# Editing a minibinder against a DUF721 domain-containing protein

The starting design is an 87-residue minibinder whose second and third helices lie against the target, a DUF721 domain-containing protein from Selenomonadaceae. A short strand near the binder's end pairs with a target strand.

Target: MMEKEWLLNNPHLTAEKMSPIEERIPAARAEVHEGLSRAKGILGEEGYKKYLAPLQNLAKSGTTLLVTVRTARERTMLVKECLPALKEAFGANVVKVVAV

Starting design: GLMRRLRRFIRRILGRANPRERRILRLAIPQFEREARRLKRAFLEDPALRGLTSEQIEDVVMDIMENAVLYLWQMAKEGRVRPRPGA

Predicted complex (target, then binder):
């Protein structure tokens, strides 16, 4: 599920454009917000906007960070450009990126 | 299982929402349910997730779905989502 695609495909609702990932994660998930902030510091504003802001979603299970993107191309680019930053930012031993 | 967990979570949110917010959330329930099933299937089939148990996959899907439900609820509070005319 993509928040953007999900909302656009609901025949009973109208919605404004999807927000960047940090605006779509509930405030109660403080560790996710802190990780995103650290990742922004590592990647810089341009890198964050290009690679992380458009993420479908992310969740942490133990020391594994799961990241979802829409396309295989996005998965490839994220793995190529962002994996060390994501590991460091989230304290993750493993980052798994899934195109859904 | 996953669907019982999702329905329980949605019911909790519906109990906290005002009538306008509940209307919006209820219109989305079929979509939430379909997406949860789709995500679980996709994750079970993804080679990158081969090391995860079924329980771990369900936990991740629930985290994602909770984010989605809470985001829709927040958009409803902010007037950023509305029922389509005639819905």
């Amino acid at each position: 599920m993509m928040e953007k695609e999900w909302l656009l495909n609901n025949p009973h609702l109208t919605a404004e454009k999807m927000s960047p990932i940090e605006e779509r994660i509930p405030a109660a998930r403080a560790e996710v917000h802190e990780g995103l902030s650290r990742a922004k510091g590592i990647l810089g504003e341009e890198g964050y906007k290009k690679y992380l802001a458009p993420l479908q979603n992310l969740a942490k299970s133990g020391t594994t960070l799961l990241v979802t993107v829409r396309t295989a191309r996005e998965r490839t680019m994220l793995v190529k450009e962002c994996l060390p930053a994501l590991k460091e930012a989230f304290g993750a031993n493993v980052v798994k990126v899934v195109a859904v | 299982g996953l669907m019982r967990r999702l329905r329980r979570f949605i019911r909790r949110i519906l109990g906290r929402a005002n009538p306008r917010e509940r209307r919006i959330l209820r219109l989305a329930i079929p979509q939430f349910e379909r997406e949860a099933r789709r995500l679980k299937r996709a994750f079970l089939e993804d080679p990158a997730l081969r090391g995860l148990t079924s329980e771990q996959i369900e936990d991740v899907v629930m985290d994602i779905m909770e984010n989605a439900v809470l985001y829709l609820w927040q958009m409803a509070k902010e007037g950023r989502v509305r029922p389509r005319p005639g819905a």

All structures and binding effects described here are computed, and none is measured. Each variant is compared with the parent, the best design so far, and its edit is carried forward only where stated.

## Leu27Gln

Problem: Leu27, in binder helix 2, rests against target His12 and Leu13. What does glutamine do here?

Solution: Leu27Gln leaves computed binding about the same. Glutamine keeps both contacts, and an added backbone hydrogen bond to target Asn10 brings no evident gain.

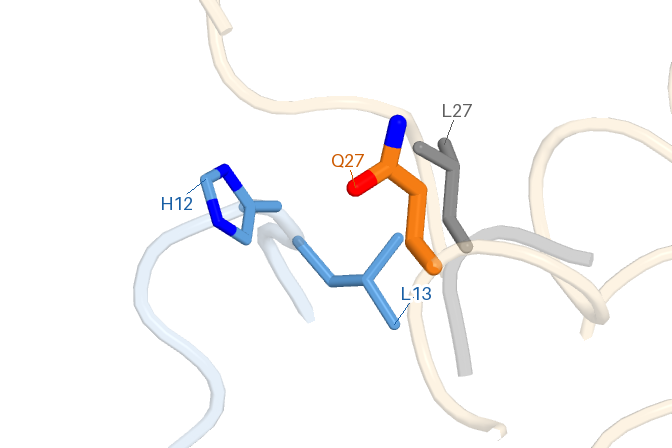
Leu27Gln, with the old side chain gray, the new one orange, and target His12 and Leu13 blue. Throughout, dashed lines are the polar contacts of just the one model drawn; the description keeps to bonds found in a majority of the models.

## Glu66Trp

Problem: How does a large aromatic fare in place of Glu66 in binder helix 3?

Solution: Glu66Trp scores about level with the parent. Tryptophan only grazes target Pro26 and Arg29, giving up a salt bridge to Arg29 that appears dispensable.

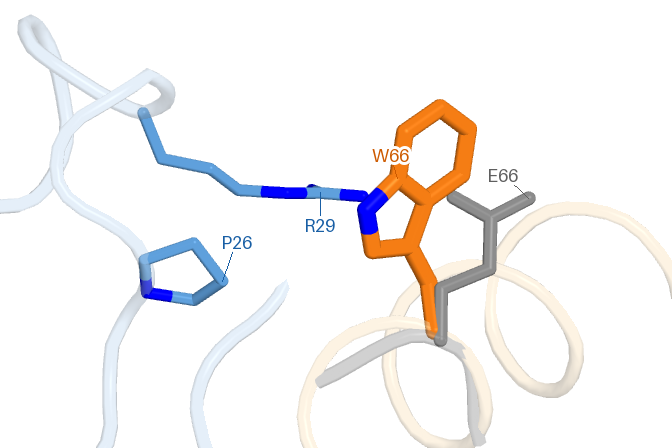
Glu66Trp beside target Pro26 and Arg29.

## Ala87Gln

Problem: What follows from giving the binder's last residue a polar side chain?

Solution: Ala87Gln makes little predicted difference. Glutamine retains alanine's packing against target His12 and adds a hydrogen bond, perhaps worth little at a chain end.

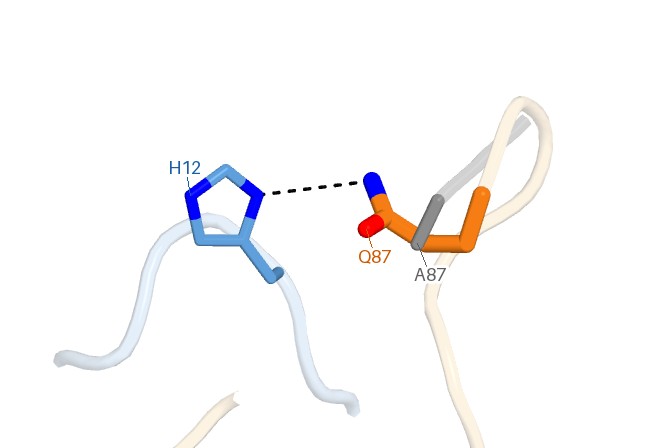
Ala87Gln beside target His12.

## Arg80Met

Problem: Methionine is long but uncharged. How does it compare with Arg80 in the loop before the binder's strand?

Solution: Arg80Met is expected to be a far weaker binder. Arginine makes a salt bridge and a backbone hydrogen bond with target Glu16, and also bonds to target Ser19. The variant cannot be placed reliably, so the loss of these polar contacts is an inferred cause.

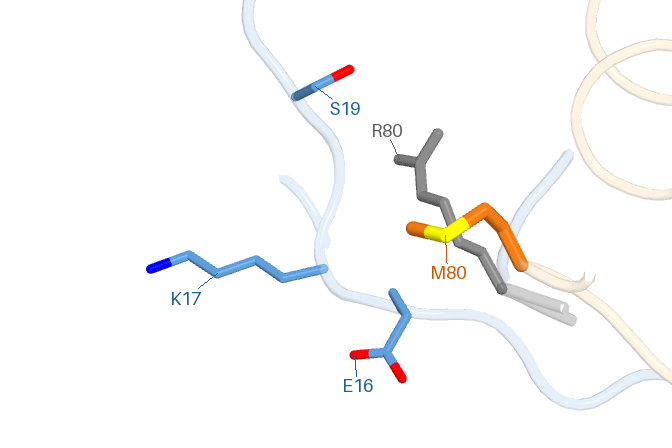
Arg80Met with target Glu16, Lys17 and Ser19.

## Arg80Val

Problem: What about valine, which favors strands, at the same position?

Solution: With Arg80Val, computed binding goes down sharply, and no dependable bound arrangement emerges. Neither valine nor methionine can pair with the charge of target Glu16, suggesting that this site needs more than hydrophobic packing.

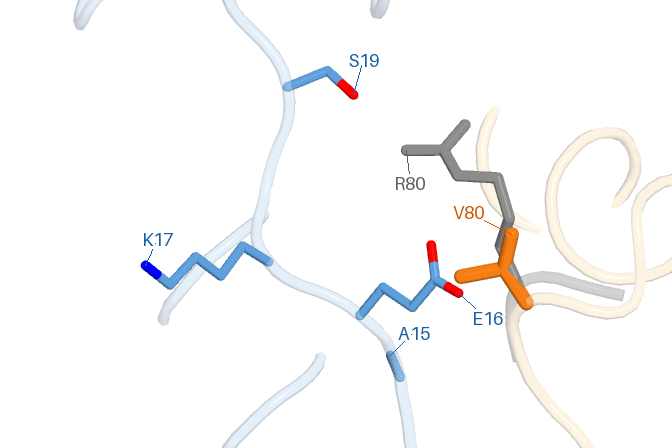
Arg80Val laid onto the parent's pose, with target Ala15, Glu16, Lys17 and Ser19.

## Tyr71Arg

Problem: What happens when arginine replaces Tyr71 in binder helix 3?

Solution: Tyr71Arg is predicted to destabilize the complex greatly. Tyrosine lies against target Met18 and Arg24 and hydrogen-bonds to Ser19. The variant's placement is uncertain, but it plausibly loses the ring's fit and brings positive charge near target Arg24.

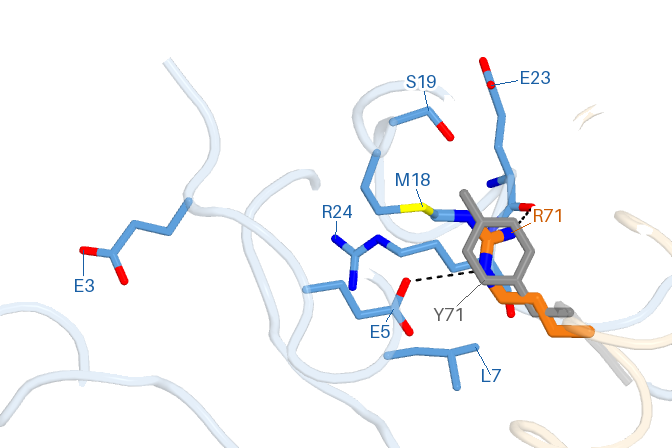
Tyr71Arg with target residues including Met18, Ser19 and Arg24.

## Gln31Leu

Problem: Does a hydrophobic replacement for Gln31 in binder helix 2 matter?

Solution: Gln31Leu scores close to the parent. Leucine keeps the contact with target Trp6 and reaches Asn10, while binder Arg84 meets target Pro11, all without clear benefit.

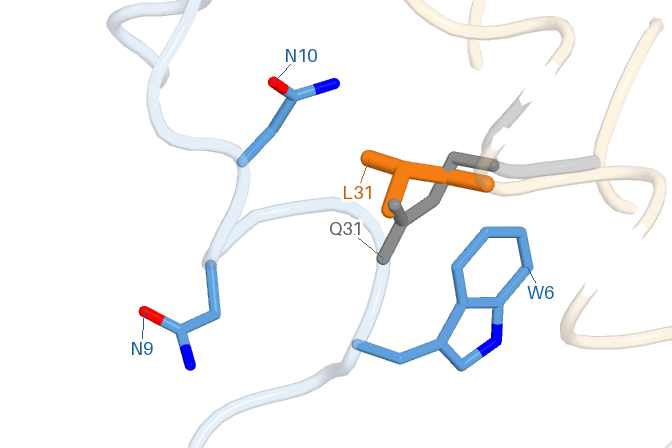
Gln31Leu near target Trp6, Asn9 and Asn10.

## Asp46Thr

Problem: What does threonine do in the loop after binder helix 2?

Solution: Computed binding holds steady with Asp46Thr. Threonine settles against target Val98, which aspartate only brushes, but binder Tyr71 loses its hydrogen bond to the backbone of target Ser19. These changes may cancel.

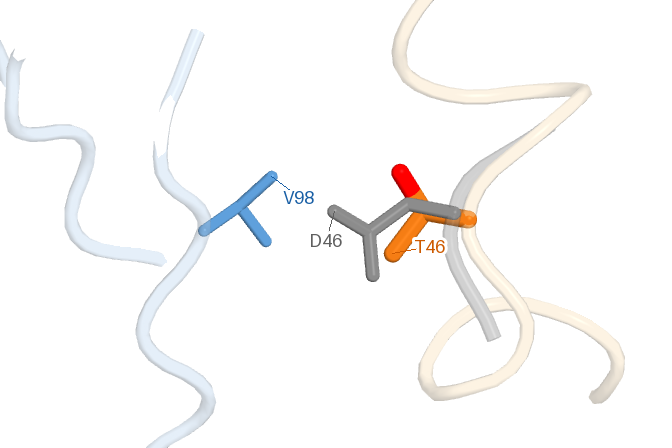
Asp46Thr beside target Val98.

## Asn67Thr

Problem: Asn67, in binder helix 3, hydrogen-bonds to target Arg29 and Asn57. How does threonine compare?

Solution: Asn67Thr is expected to be a far stronger binder and becomes the parent. Threonine keeps the bond to target Arg29 and the packing against Pro26, trades the Asn57 bond for packing, and reaches Ile25. Its methyl and hydroxyl groups seem to suit this partly hydrophobic patch.

Helix 2 contacts also shift, which may contribute. Binder Leu39 gains target Leu66, Thr68 and Val98, while binder Gln31, Phe32 and Glu35 leave target Trp6.

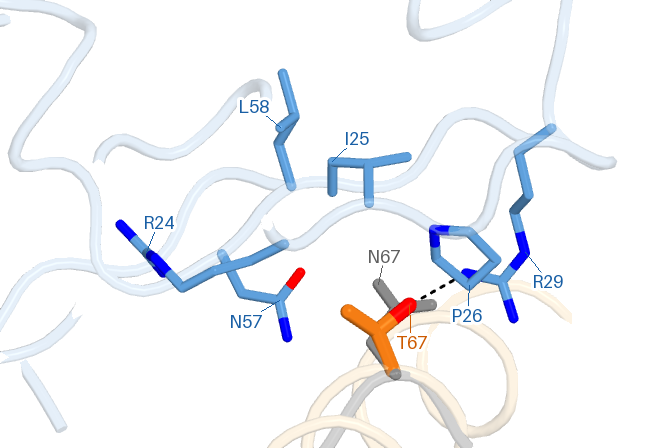
Asn67Thr with target residues including Ile25, Pro26, Arg29 and Asn57.

## Asp63Arg

Problem: Asp63, in binder helix 3, sits against target Arg29. What does reversing its charge do?

Solution: Asp63Arg is predicted to stabilize the complex and is carried forward. Arginine preserves the packing and backbone hydrogen bond with target Arg29, and extends to touch Ser61 and bond to the backbone of Lys60. That reach apparently outweighs losses elsewhere, including a salt bridge between binder Glu35 and target Arg70.

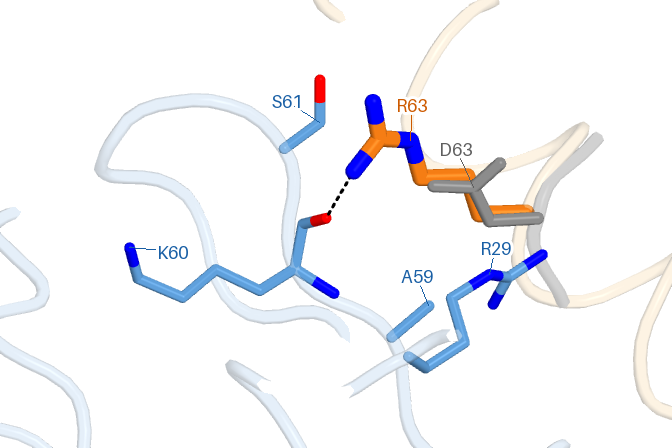
Asp63Arg with target Arg29, Ala59, Lys60 and Ser61.

## Pro83Leu

Problem: What comes of replacing the proline in the binder's strand with leucine?

Solution: Pro83Leu has little effect on predicted binding. Both residues only skim target His12 and Leu13, so this side chain probably contributes little.

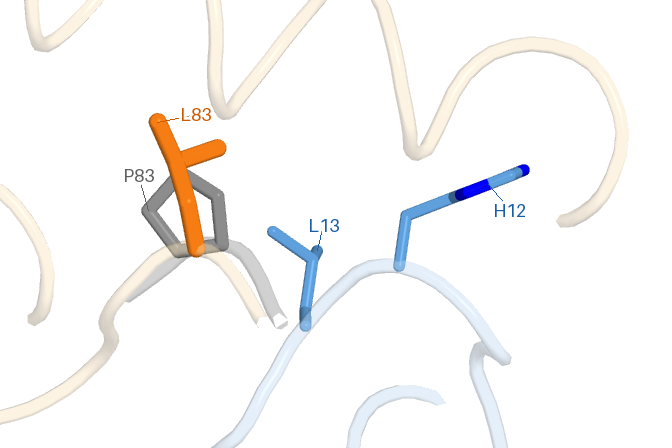
Pro83Leu near target His12 and Leu13.

## Ile64Ser

Problem: Ile64, in binder helix 3, contacts target Asn57, Leu58, Ala59 and Leu66. How does a small polar serine fare?

Solution: Computed binding goes up with Ile64Ser, which joins the parent. Serine gives up that packing but adds a side-chain hydrogen bond to target Asn57 alongside the existing backbone one. A polar neighbor may suit Asn57 better. Binder Arg38 also regains contact with target Val100.

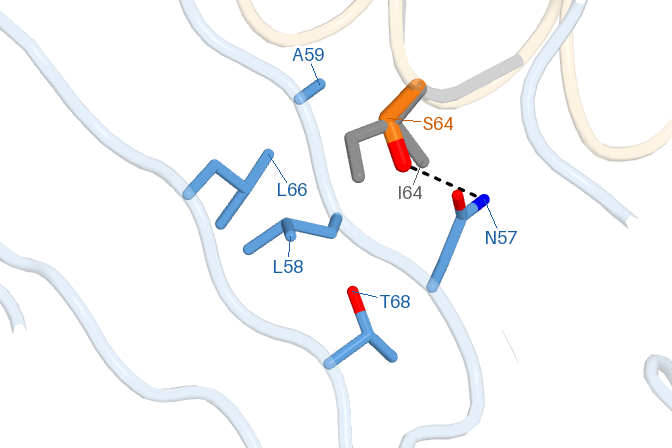
Ile64Ser with target Asn57, Leu58, Ala59, Leu66 and Thr68.

## Ser64Asn

Problem: What if the larger asparagine takes this serine's place?

Solution: Ser64Asn scores on a par with the parent, so serine stays. Asparagine exchanges the side-chain hydrogen bond for packing against target Asn57 and Leu66. Polarity may therefore matter more than that particular bond.

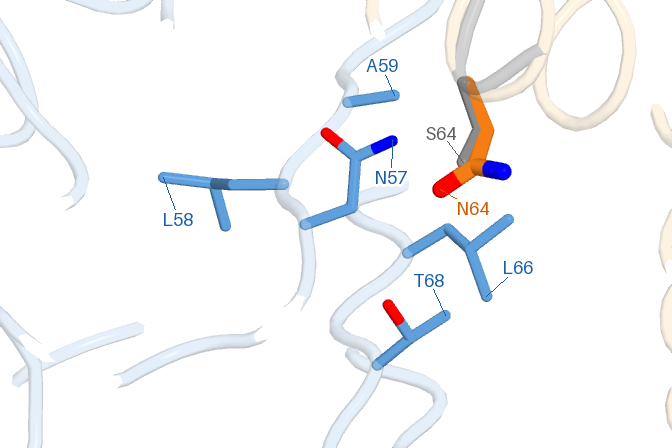
Ser64Asn with target Asn57, Leu58, Ala59, Leu66 and Thr68.

## Arg38Ile

Problem: How does isoleucine compare with Arg38, where binder helix 2 meets the target's end?

Solution: Arg38Ile is expected to bind about equally well. A hydrogen bond to the backbone of target Ala99 disappears, but contact with Val100 persists and binder Leu39 joins it, possibly compensating.

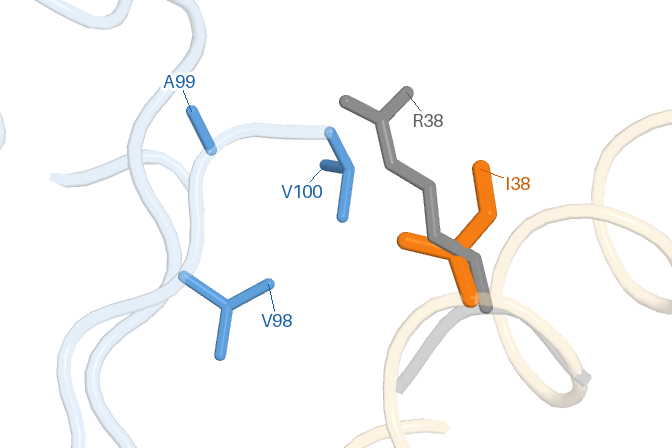
Arg38Ile beside target Val98, Ala99 and Val100.

## Asp59Leu

Problem: Asp59, in binder helix 3, hardly reaches target Ser61. What does leucine change?

Solution: Asp59Leu scores far below the parent. Leucine's own contact is just as faint, but binder Arg63 loses its bond to the backbone of target Lys60 and sits near the like charge of target Arg29. Aspartate, one helical turn away, may position Arg63 and offset its charge.

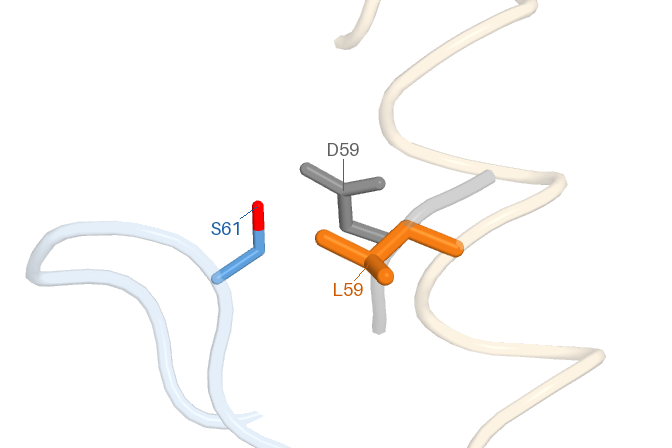
Asp59Leu near target Ser61.

## Ala68Thr

Problem: What is the effect of threonine in place of Ala68 in binder helix 3?

Solution: Ala68Thr leaves the predicted stability of the complex essentially unchanged. Packing against target Leu7 gives way to a hydrogen bond with target Asn57, apparently an even trade.

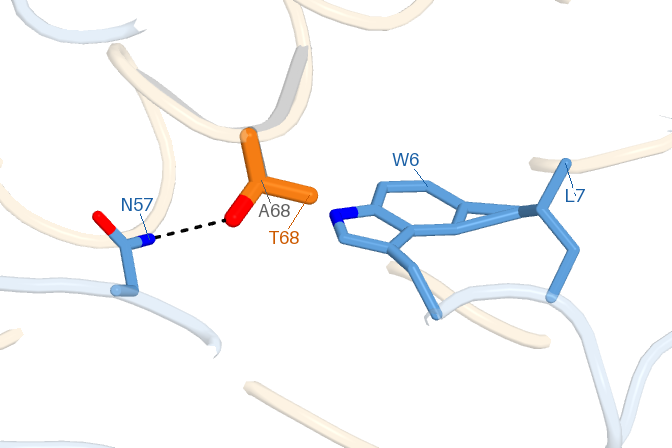
Ala68Thr with target Trp6, Leu7 and Asn57.

## Glu35Ile

Problem: What happens when Glu35 in binder helix 2 becomes isoleucine?

Solution: Computed binding scarcely moves with Glu35Ile. Glutamate makes only glancing contact with target Leu7, Leu8, Thr68 and Val100, and isoleucine finds no lasting partner, so the position seems peripheral in this parent.

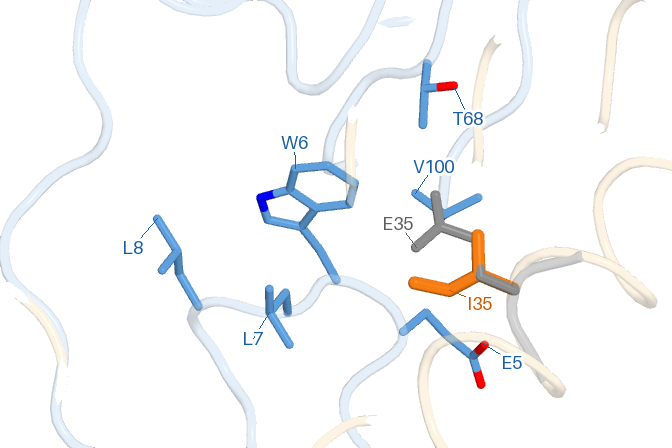
Glu35Ile with target residues including Leu7, Leu8, Thr68 and Val100.

## Asn67Thr, Asp63Arg and Ile64Ser together

The best design carries these three helix 3 edits and is expected to be a far stronger binder than the starting design.

Final design: GLMRRLRRFIRRILGRANPRERRILRLAIPQFEREARRLKRAFLEDPALRGLTSEQIEDVVMRSMETAVLYLWQMAKEGRVRPRPGA

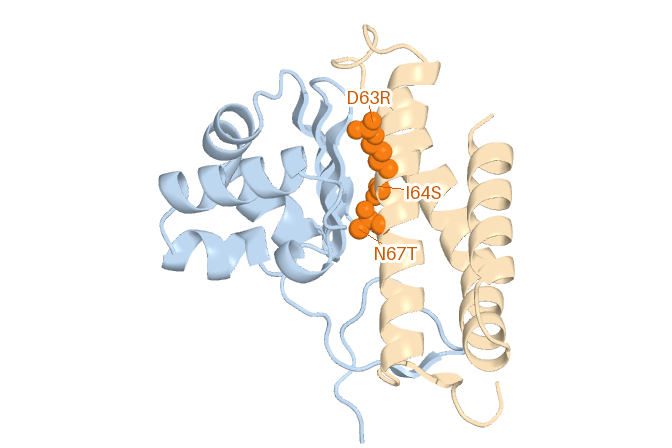
The final complex, with the target pale blue, the binder pale orange, and Asp63Arg, Ile64Ser and Asn67Thr as orange spheres.

The predictions favor a binder whose helix 3 carries threonine at 67 against target Ile25 and Pro26, a compact polar residue at 64 beside target Asn57, and arginine at 63 reaching the backbone of target Lys60. They also favor keeping binder Tyr71 against target Met18 and Ser19, and binder Arg80 paired with target Glu16, just before the paired strands.

They disfavor methionine or valine at binder position 80, arginine at 71, and leucine in place of binder Asp59, which seems to support the interface indirectly. The edits tried along helix 2 and near the binder's end offer no clear predicted gain.